Scientist: The target is UPF0147 protein ENF51_00280, with this sequence: MRKVVEKVVKLLEEVINDRTVPRNIREAVRRAKECLMEEGKDLAVRADEAIQILEEVSSDLNLPIYTRTQIWNAISMLEEAQNI

The starting antibody Fv, numbered sequentially along each chain, is: VH: EVQLQESGPSLVKPSQTLSLTCSVTGDSITSQVWSWIRKFPGNKLEYMGYINYRGITSYHPSLKSRISITRDTSKNQHYLQLSSVTTEDTATYYCANDLGDYWGEGTLVTVSA VL: DIVLTQSPATLSVTPGDSVSLSCRASQSVSKYLHWYQQKSHESPRLLIKYASTRHSGIPSRFSGSGSGTDFTLSINSVETEDFGMYFCQQLNSLPLTFGGGTKLEIK

Predicted structure:
């Protein structure tokens, strides 16, 4: 779980720091990262909240496919970690 | 370290279905988006399609009527099926992750009578 | 479909030469362009992502530049292991597409 969260945070930072990604998307992805980093909550709760944000972001049809793939990978890693 | 390996027949007759397997080691196939790419004689590369984290697929429009990408998470494998092949489908077939940093070794498939 | 046109088709050089390879897109792909190297009998190897970011483990003699429609891969002081095919790929829009490739060969 902790190693998976570290990988997801790094992947989300690539999106957040990509200036070609629309600002509203970068802000939403930043909120998902902040949910994962919130130490006052259970890790499963943090993952669920992050997944919900990232799924909404991934449904944007105007998002470049490379960025959507990064978000899909992040969601997949978090969902896999929750099942264990 | 993630490794990908294609397998399947190297010779297929016209009108048959081409079936290939990509075996993944070093990571779970549910943790990434996986794609199939082929390289034709003459070095032309064509992106064929992907399968995402929920098993949802997207295909190149020219292949949509003939292509199927599926997976078996218990075997950590994903699969390519291409129906009604012709000699124009002769190519080296690769599996890769969709971001392009992991590729299989590739497998040459020849379509010949 | 977004067409990527690579030039020249073949580039013959002596080890130690510095070279530039061109990739032009038929419409803007922003910075969502990757460069790959493919040597004989090998799979493609990611060199540059996002037009200008070297992938992990790629030697510093490789660099990329450009955005929108015009992109360049530069190899400073070509080494003997650099000969082979080079492809660009756009990841902005479906269907994803590759350029026709540039063959880098020894003179």
């Amino acid at each position: 779980m902790r190693k998976v969260v570290e990988k997801v945070v790094k992947l989300l930072e690539e999106v957040i720091n990509d200036r070609t990604v629309p600002r509203n998307i970068r802000e939403a992805v930043r909120r998902a990262k902040e949910c994962l980093m919130e130490e006052g909550k259970d890790l499963a709760v943090r993952a669920d909240e992050a997944i919900q944000i990232l799924e909404e972001v991934s449904s944007d049809l105007n998002l470049p496919i490379y960025t959507r793939t990064q978000i899909w990978n992040a969601i997949s890693m978090l969902e896999e970690a929750q099942n264990i | 370290e993630v490794q990908l390996q294609e397998s399947g027949p190297s010779l297929v007759k016209p009108s048959q279905t081409l079936s290939l397997t990509c075996s993944v080691t070093g990571d779970s196939i549910t943790s990434q988006v996986w794609s199939w790419i082929r390289k034709f004689p003459g070095n032309k590369l064509e992106y064929m399609g992907y399968i995402n984290y929920r098993g949802i697929t997207s295909y190149h429009p020219s292949l949509k009527s003939r292509i199927s990408i599926t997976r078996d998470t218990s075997k950590n494998q994903h699969y390519l099926q291409l129906s009604s092949v012709t000699t124009e489908d002769t190519a080296t077939y690769y599996c890769a992750n969709d971001l392009g940093d992991y590729w299989g070794e590739g497998t040459l498939v020849t379509v010949s009578a | 479909d977004i067409v990527l046109t690579q030039s020249p088709a073949t580039l013959s050089v002596t080890p130690g030469d510095s070279v530039s390879l061109s990739c032009r897109a038929s419409q803007s792909v922003s910075k969502y362009l990757h460069w790959y190297q493919q040597k004989s009998h090998e799979s493609p190897r990611l060199l540059i992502k996002y037009a200008s970011t070297r992938h992990s483990g790629i030697p510093s003699r490789f660099s990329g530049s450009g955005s929108g429609t015009d992109f360049t891969l530069s190899i400073n002081s070509v080494e003997t292991e650099d000969f082979g095919m080079y492809f660009c790929q756009q990841l902005n829009s479906l269907p994803l597409t590759f350029g026709g490739g540039t063959k880098l060969e020894i003179k």

Colleague: All structures and binding outcomes here are computed predictions, with nothing measured experimentally.

Scientist: With H: and L: marking the antibody chains and target residues unprefixed, what does L:Y32P+L:L91T do?

Colleague: It is predicted to bind far worse than the starting reference. L:Y32 hydrogen-bonds to D18, T20 and T67 and lies against P64 and Y66, while L:L91 holds Y66 through backbone and side chain. Smaller replacements may loosen that grip, but the mutant's placement is too uncertain to tell.

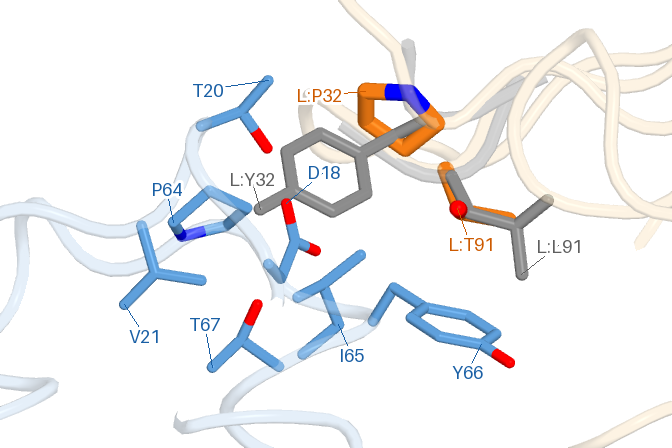
L:Y32P+L:L91T overlaid on the reference pose near D18, T20 and Y66, with old side chains gray, new ones orange and target residues blue. Dashes in these pictures mark polar contacts in a single prediction; a bond that most other predictions lack is treated as absent in the text.

Scientist: And H:R54Y+L:L91Y?

Colleague: The predicted effect is strongly negative, with no reliable binding mode. Tyrosine cannot reproduce the salt bridges from H:R54 in CDR-H2 to E55 and E79, and its ring at L:91 may crowd Y66.

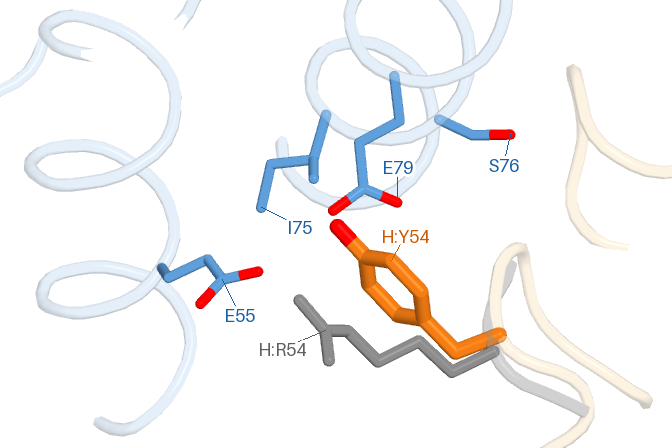
H:R54Y overlaid on the reference pose beside E55 and E79.

Scientist: What about L:L91T+L:N92Y in CDR-L3?

Colleague: Expect a much weaker binder. These residues form backbone hydrogen bonds with Y66 and I65, respectively. New side chains could disturb that pairing by reshaping the loop, though no dependable structure shows it.

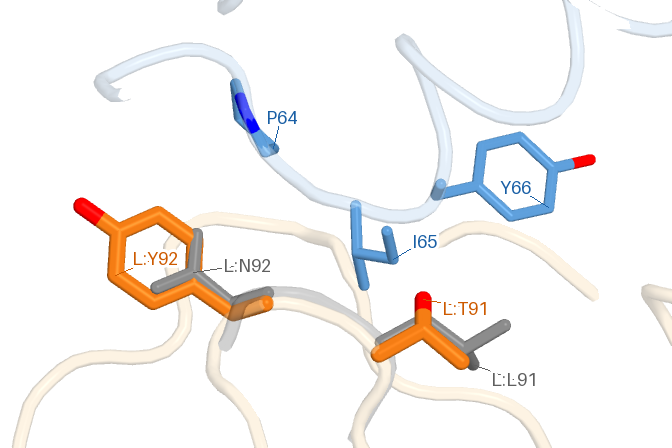
L:L91T+L:N92Y overlaid on the reference pose near I65 and Y66.

Scientist: How does H:L99A+L:Y32F+L:Y50H fare?

Colleague: It is predicted to destabilize the complex greatly, leaving its geometry unresolved. All three original residues surround Y66. Alanine offers less surface, phenylalanine lacks the hydroxyl, and histidine puts a smaller ring beside D18. Their effects cannot be separated.

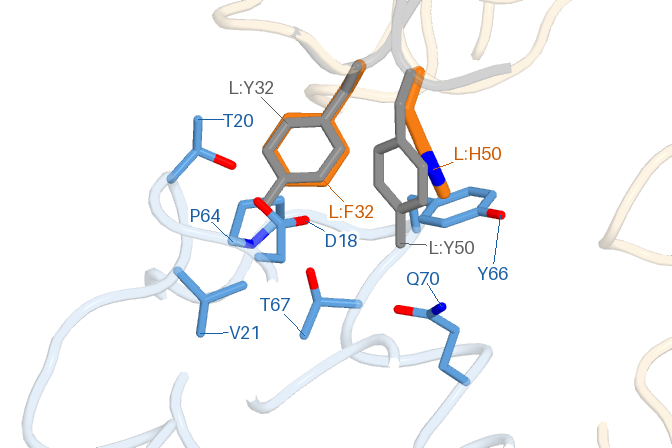
L:Y32F+L:Y50H overlaid on the reference pose near D18, T20 and Y66.

Scientist: Next is H:Y50S+H:R54E+L:S30R.

Colleague: That is predicted to be highly deleterious, with no clear docking. Serine removes a ring resting on W72, and glutamate would face the like charges of E55 and E79. L:S30 only grazes T20, so its role is less evident.

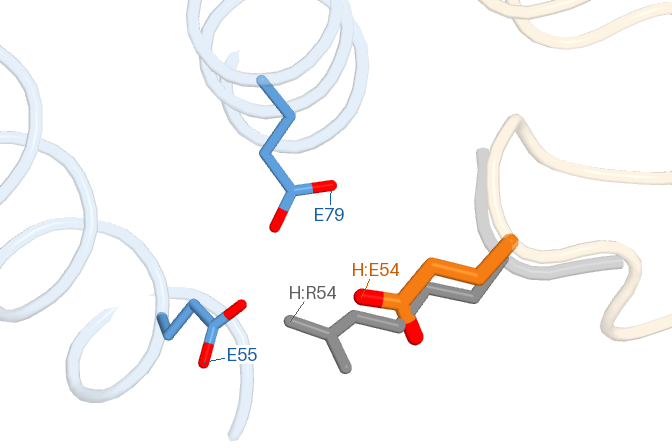
H:R54E overlaid on the reference pose beside E55 and E79.

Scientist: And H:Y50D+L:Y32N?

Colleague: It is predicted to bind much worse and finds no settled position. Small polar groups replace the rings against W72 and Y66, plausibly weakening both patches together.

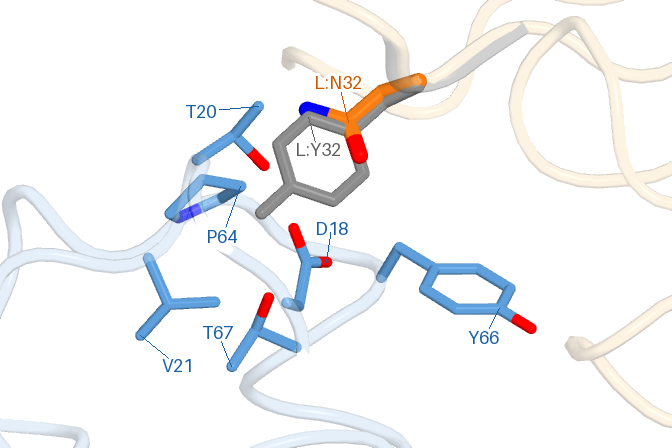
L:Y32N overlaid on the reference pose near T20, P64 and Y66.

Scientist: What happens with H:Y50K+L:S93F?

Colleague: The predicted effect is heavily negative, and the arrangement is uncertain. Flexible lysine may cover W72 less well than tyrosine, while phenylalanine adds bulk where L:S93 just brushes I65.

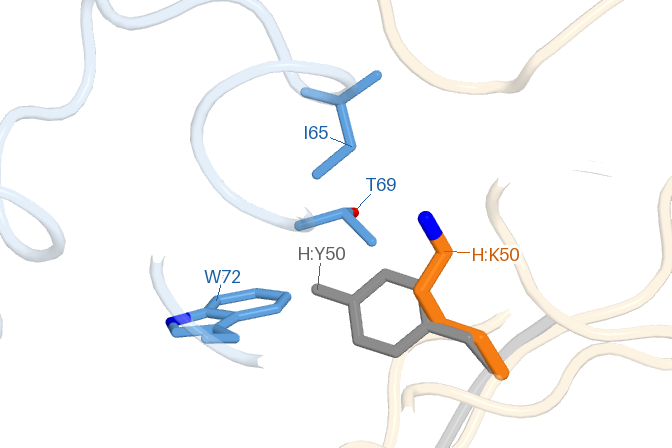
H:Y50K overlaid on the reference pose near T69 and W72.

Scientist: How about H:S31G+H:R54N?

Colleague: It is expected to be a far weaker binder, without a trustworthy structure. Glycine could loosen the CDR-H1 backbone that bonds to S76, and asparagine gives up the charge pairing with E55 and E79.

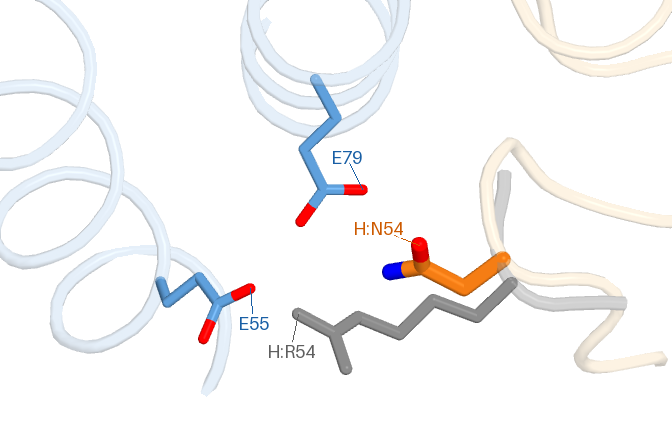
H:R54N overlaid on the reference pose beside E55 and E79.

Scientist: And H:Y53F+L:S30D?

Colleague: This is predicted to destabilize the complex severely. H:Y53 lies against W72, I75, S76 and E79, and loses only its hydroxyl, while L:30 gains a charge near T20. With no credible pose, the cause stays unclear.

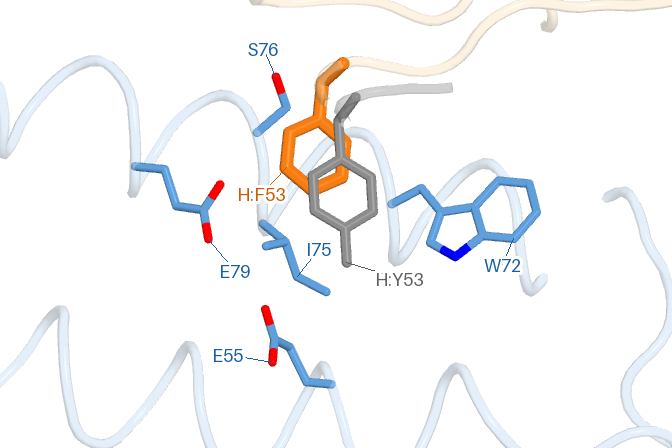
H:Y53F overlaid on the reference pose near W72, I75, S76 and E79.

Scientist: What does H:S31A+H:Q32L+L:Y50K do?

Colleague: It is predicted to bind far better and becomes the reference. L:K50 in CDR-L2 forms a salt bridge with D18, which tyrosine merely leaned on, and still contacts Y66. H:L32 settles against N73, which glutamine hardly reached, and H:A31 keeps the backbone bond to S76. Elsewhere, H:S28 bonds to K7, H:Y50 bonds to R68, and H:T30 meets M77. Charge matching and closer packing probably help, but no mutation is isolated.

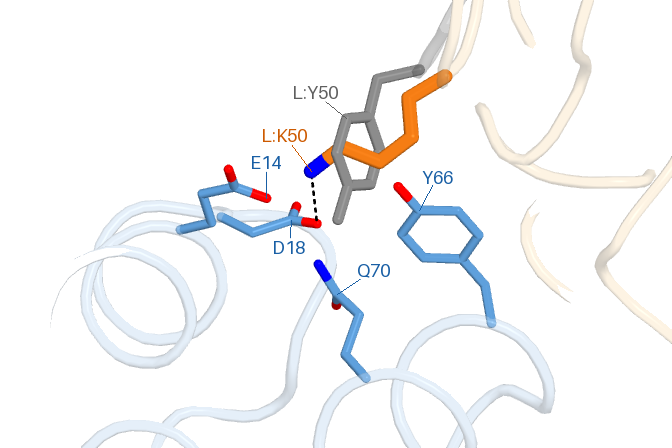
L:Y50K with target residues E14, D18, Y66 and Q70.

Scientist: From there, H:A31T+L:K49V?

Colleague: It is predicted to be deleterious, so the reference stays. H:T31 loses the backbone bond to S76 and only skims N73, perhaps because its branched side chain shifts the loop. Framework position L:49 has marginal contact with Y66 either way.

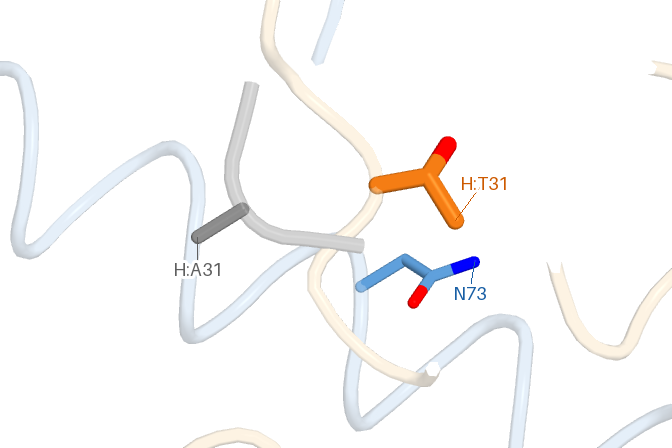
H:A31T near N73, with the reference binder overlaid on the new pose.

Scientist: And H:D98L+L:Y32D?

Colleague: It is expected to be a stronger binder, and both mutations carry forward. In CDR-H3, H:D98 by now scarcely reaches T69, whereas leucine nestles against I65 and T69. L:D32 keeps Y66 but gives up P64 and the hydrogen bond to T20, which L:K50 now supplies. H:T30 trades M77 for a bond to E80 and H:A31 picks up M77, while the H:L32–N73 and H:Y50–R68 contacts disappear. The added nonpolar packing may outweigh those losses.

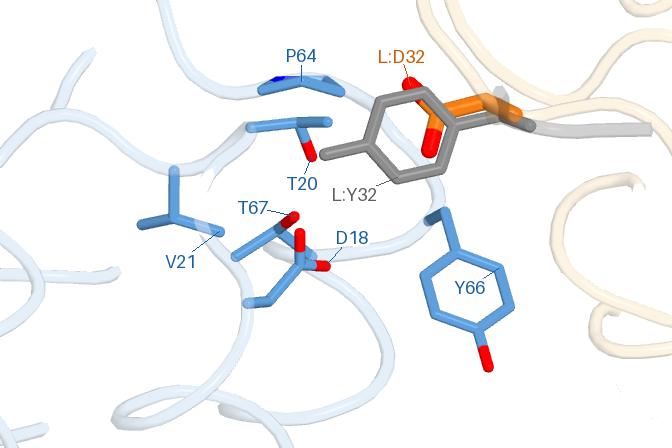
L:Y32D with target residues D18, T20, P64 and Y66.

Scientist: What about H:L99N+L:S93V?

Colleague: The pair is predicted to be neutral, leaving the reference unchanged. H:N99 retains leucine's contacts with Y66 and T69 and adds a hydrogen bond to the Y66 backbone, while L:93 stays peripheral to I65. L:L91 gains a backbone bond to I65, but L:D32 lets go of Y66, so the changes may cancel.

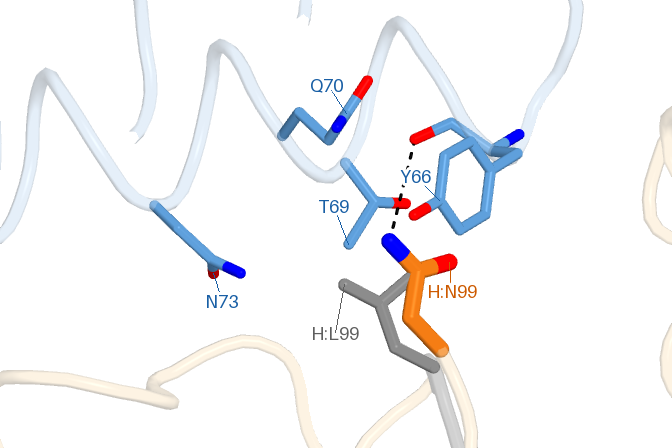
H:L99N with target residues Y66, T69, Q70 and N73.

Scientist: How does H:S28G+H:V33K+H:L99I do?

Colleague: The predicted effect is sharply negative, with no well-defined complex. H:S28 has no lasting contact in this reference, but H:V33 sits against T69 and W72, where a long, charged lysine may not fit. Isoleucine also changes the shape presented to Y66 and T69.

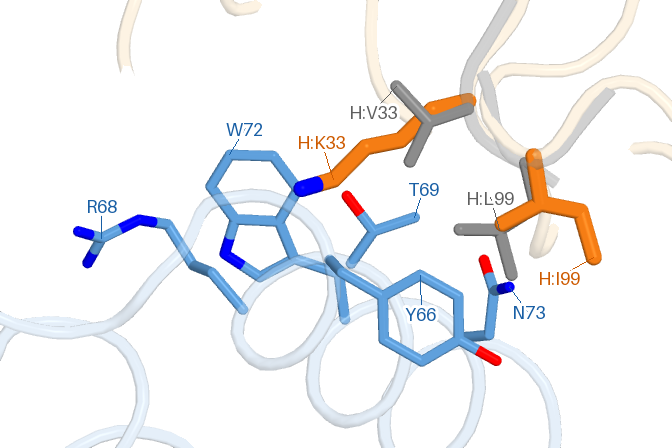
H:V33K+H:L99I overlaid on the reference pose near Y66, T69 and W72.

Scientist: And H:Y53R+H:L99W+L:L96I?

Colleague: It is predicted to bind far worse, and its orientation is unreliable. Arginine removes the ring on W72, I75 and S76, tryptophan may be too large beside Y66 and T69, and isoleucine alters the fit against I65.

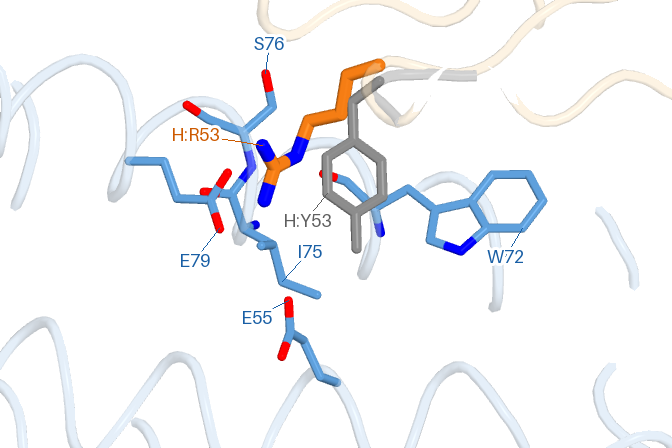
H:Y53R overlaid on the reference pose near W72, I75 and S76.

Scientist: What about H:W34R+L:K31E?

Colleague: It is predicted to be beneficial and becomes the reference. Neither residue at H:34 makes sustained target contact, and L:E31 keeps lysine's contact with T20 while bringing a like charge near D18, so their own contacts do not explain the gain. A shift in CDR-H1 might: H:I29 now meets M77 and E80, and H:L32 regains N73, although H:A31 leaves M77 and H:Y53 stops packing against S76.

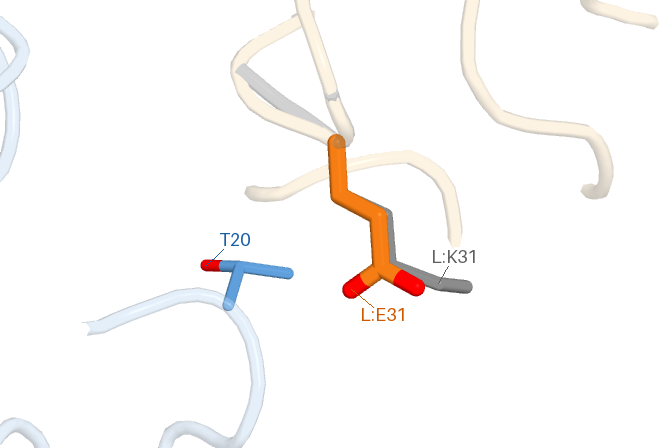
L:K31E with target residue T20.

Scientist: Which design is best overall?

Colleague: This last one, predicted with a confident interface to bind far better than the start. It carries H:S31A+H:Q32L+H:W34R+H:D98L+L:K31E+L:Y32D+L:Y50K, giving: VH: EVQLQESGPSLVKPSQTLSLTCSVTGDSITALVRSWIRKFPGNKLEYMGYINYRGITSYHPSLKSRISITRDTSKNQHYLQLSSVTTEDTATYYCANLLGDYWGEGTLVTVSA VL: DIVLTQSPATLSVTPGDSVSLSCRASQSVSEDLHWYQQKSHESPRLLIKKASTRHSGIPSRFSGSGSGTDFTLSINSVETEDFGMYFCQQLNSLPLTFGGGTKLEIK

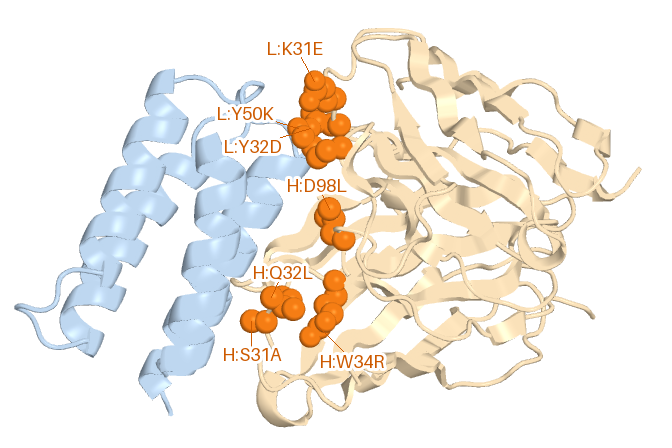
The final complex, with the target pale blue, the binder pale orange and side chains that differ from the start as orange spheres.

Scientist: So what does this target want from a binder?

Colleague: The predictions favor nonpolar packing around I65, Y66 and T69, supplied by leucines at H:98, H:99, L:91, L:94 and L:96, with CDR-L3 backbone bonds to I65 and Y66. Asparagine also appears tolerated at H:99. Around W72 they favor tyrosines at H:50 and H:53 and a compact H:V33. In CDR-H1, a small H:A31 bonds through its backbone to S76 and E80, while H:I29 and H:L32 cover M77. Acidic patches are met by positive side chains: H:R54 for E55 and E79, L:K50 for D18, and L:K49 for E14.

They disfavor designs that replace H:R54, H:Y50, H:Y53 or L:L91, put lysine at H:33, or use alanine, isoleucine or tryptophan at H:99. L:32 seems to depend on context, since aspartate appears in an improved design and other replacements in poorer ones. Every mutation comes with partners, so these preferences are inferences from combinations.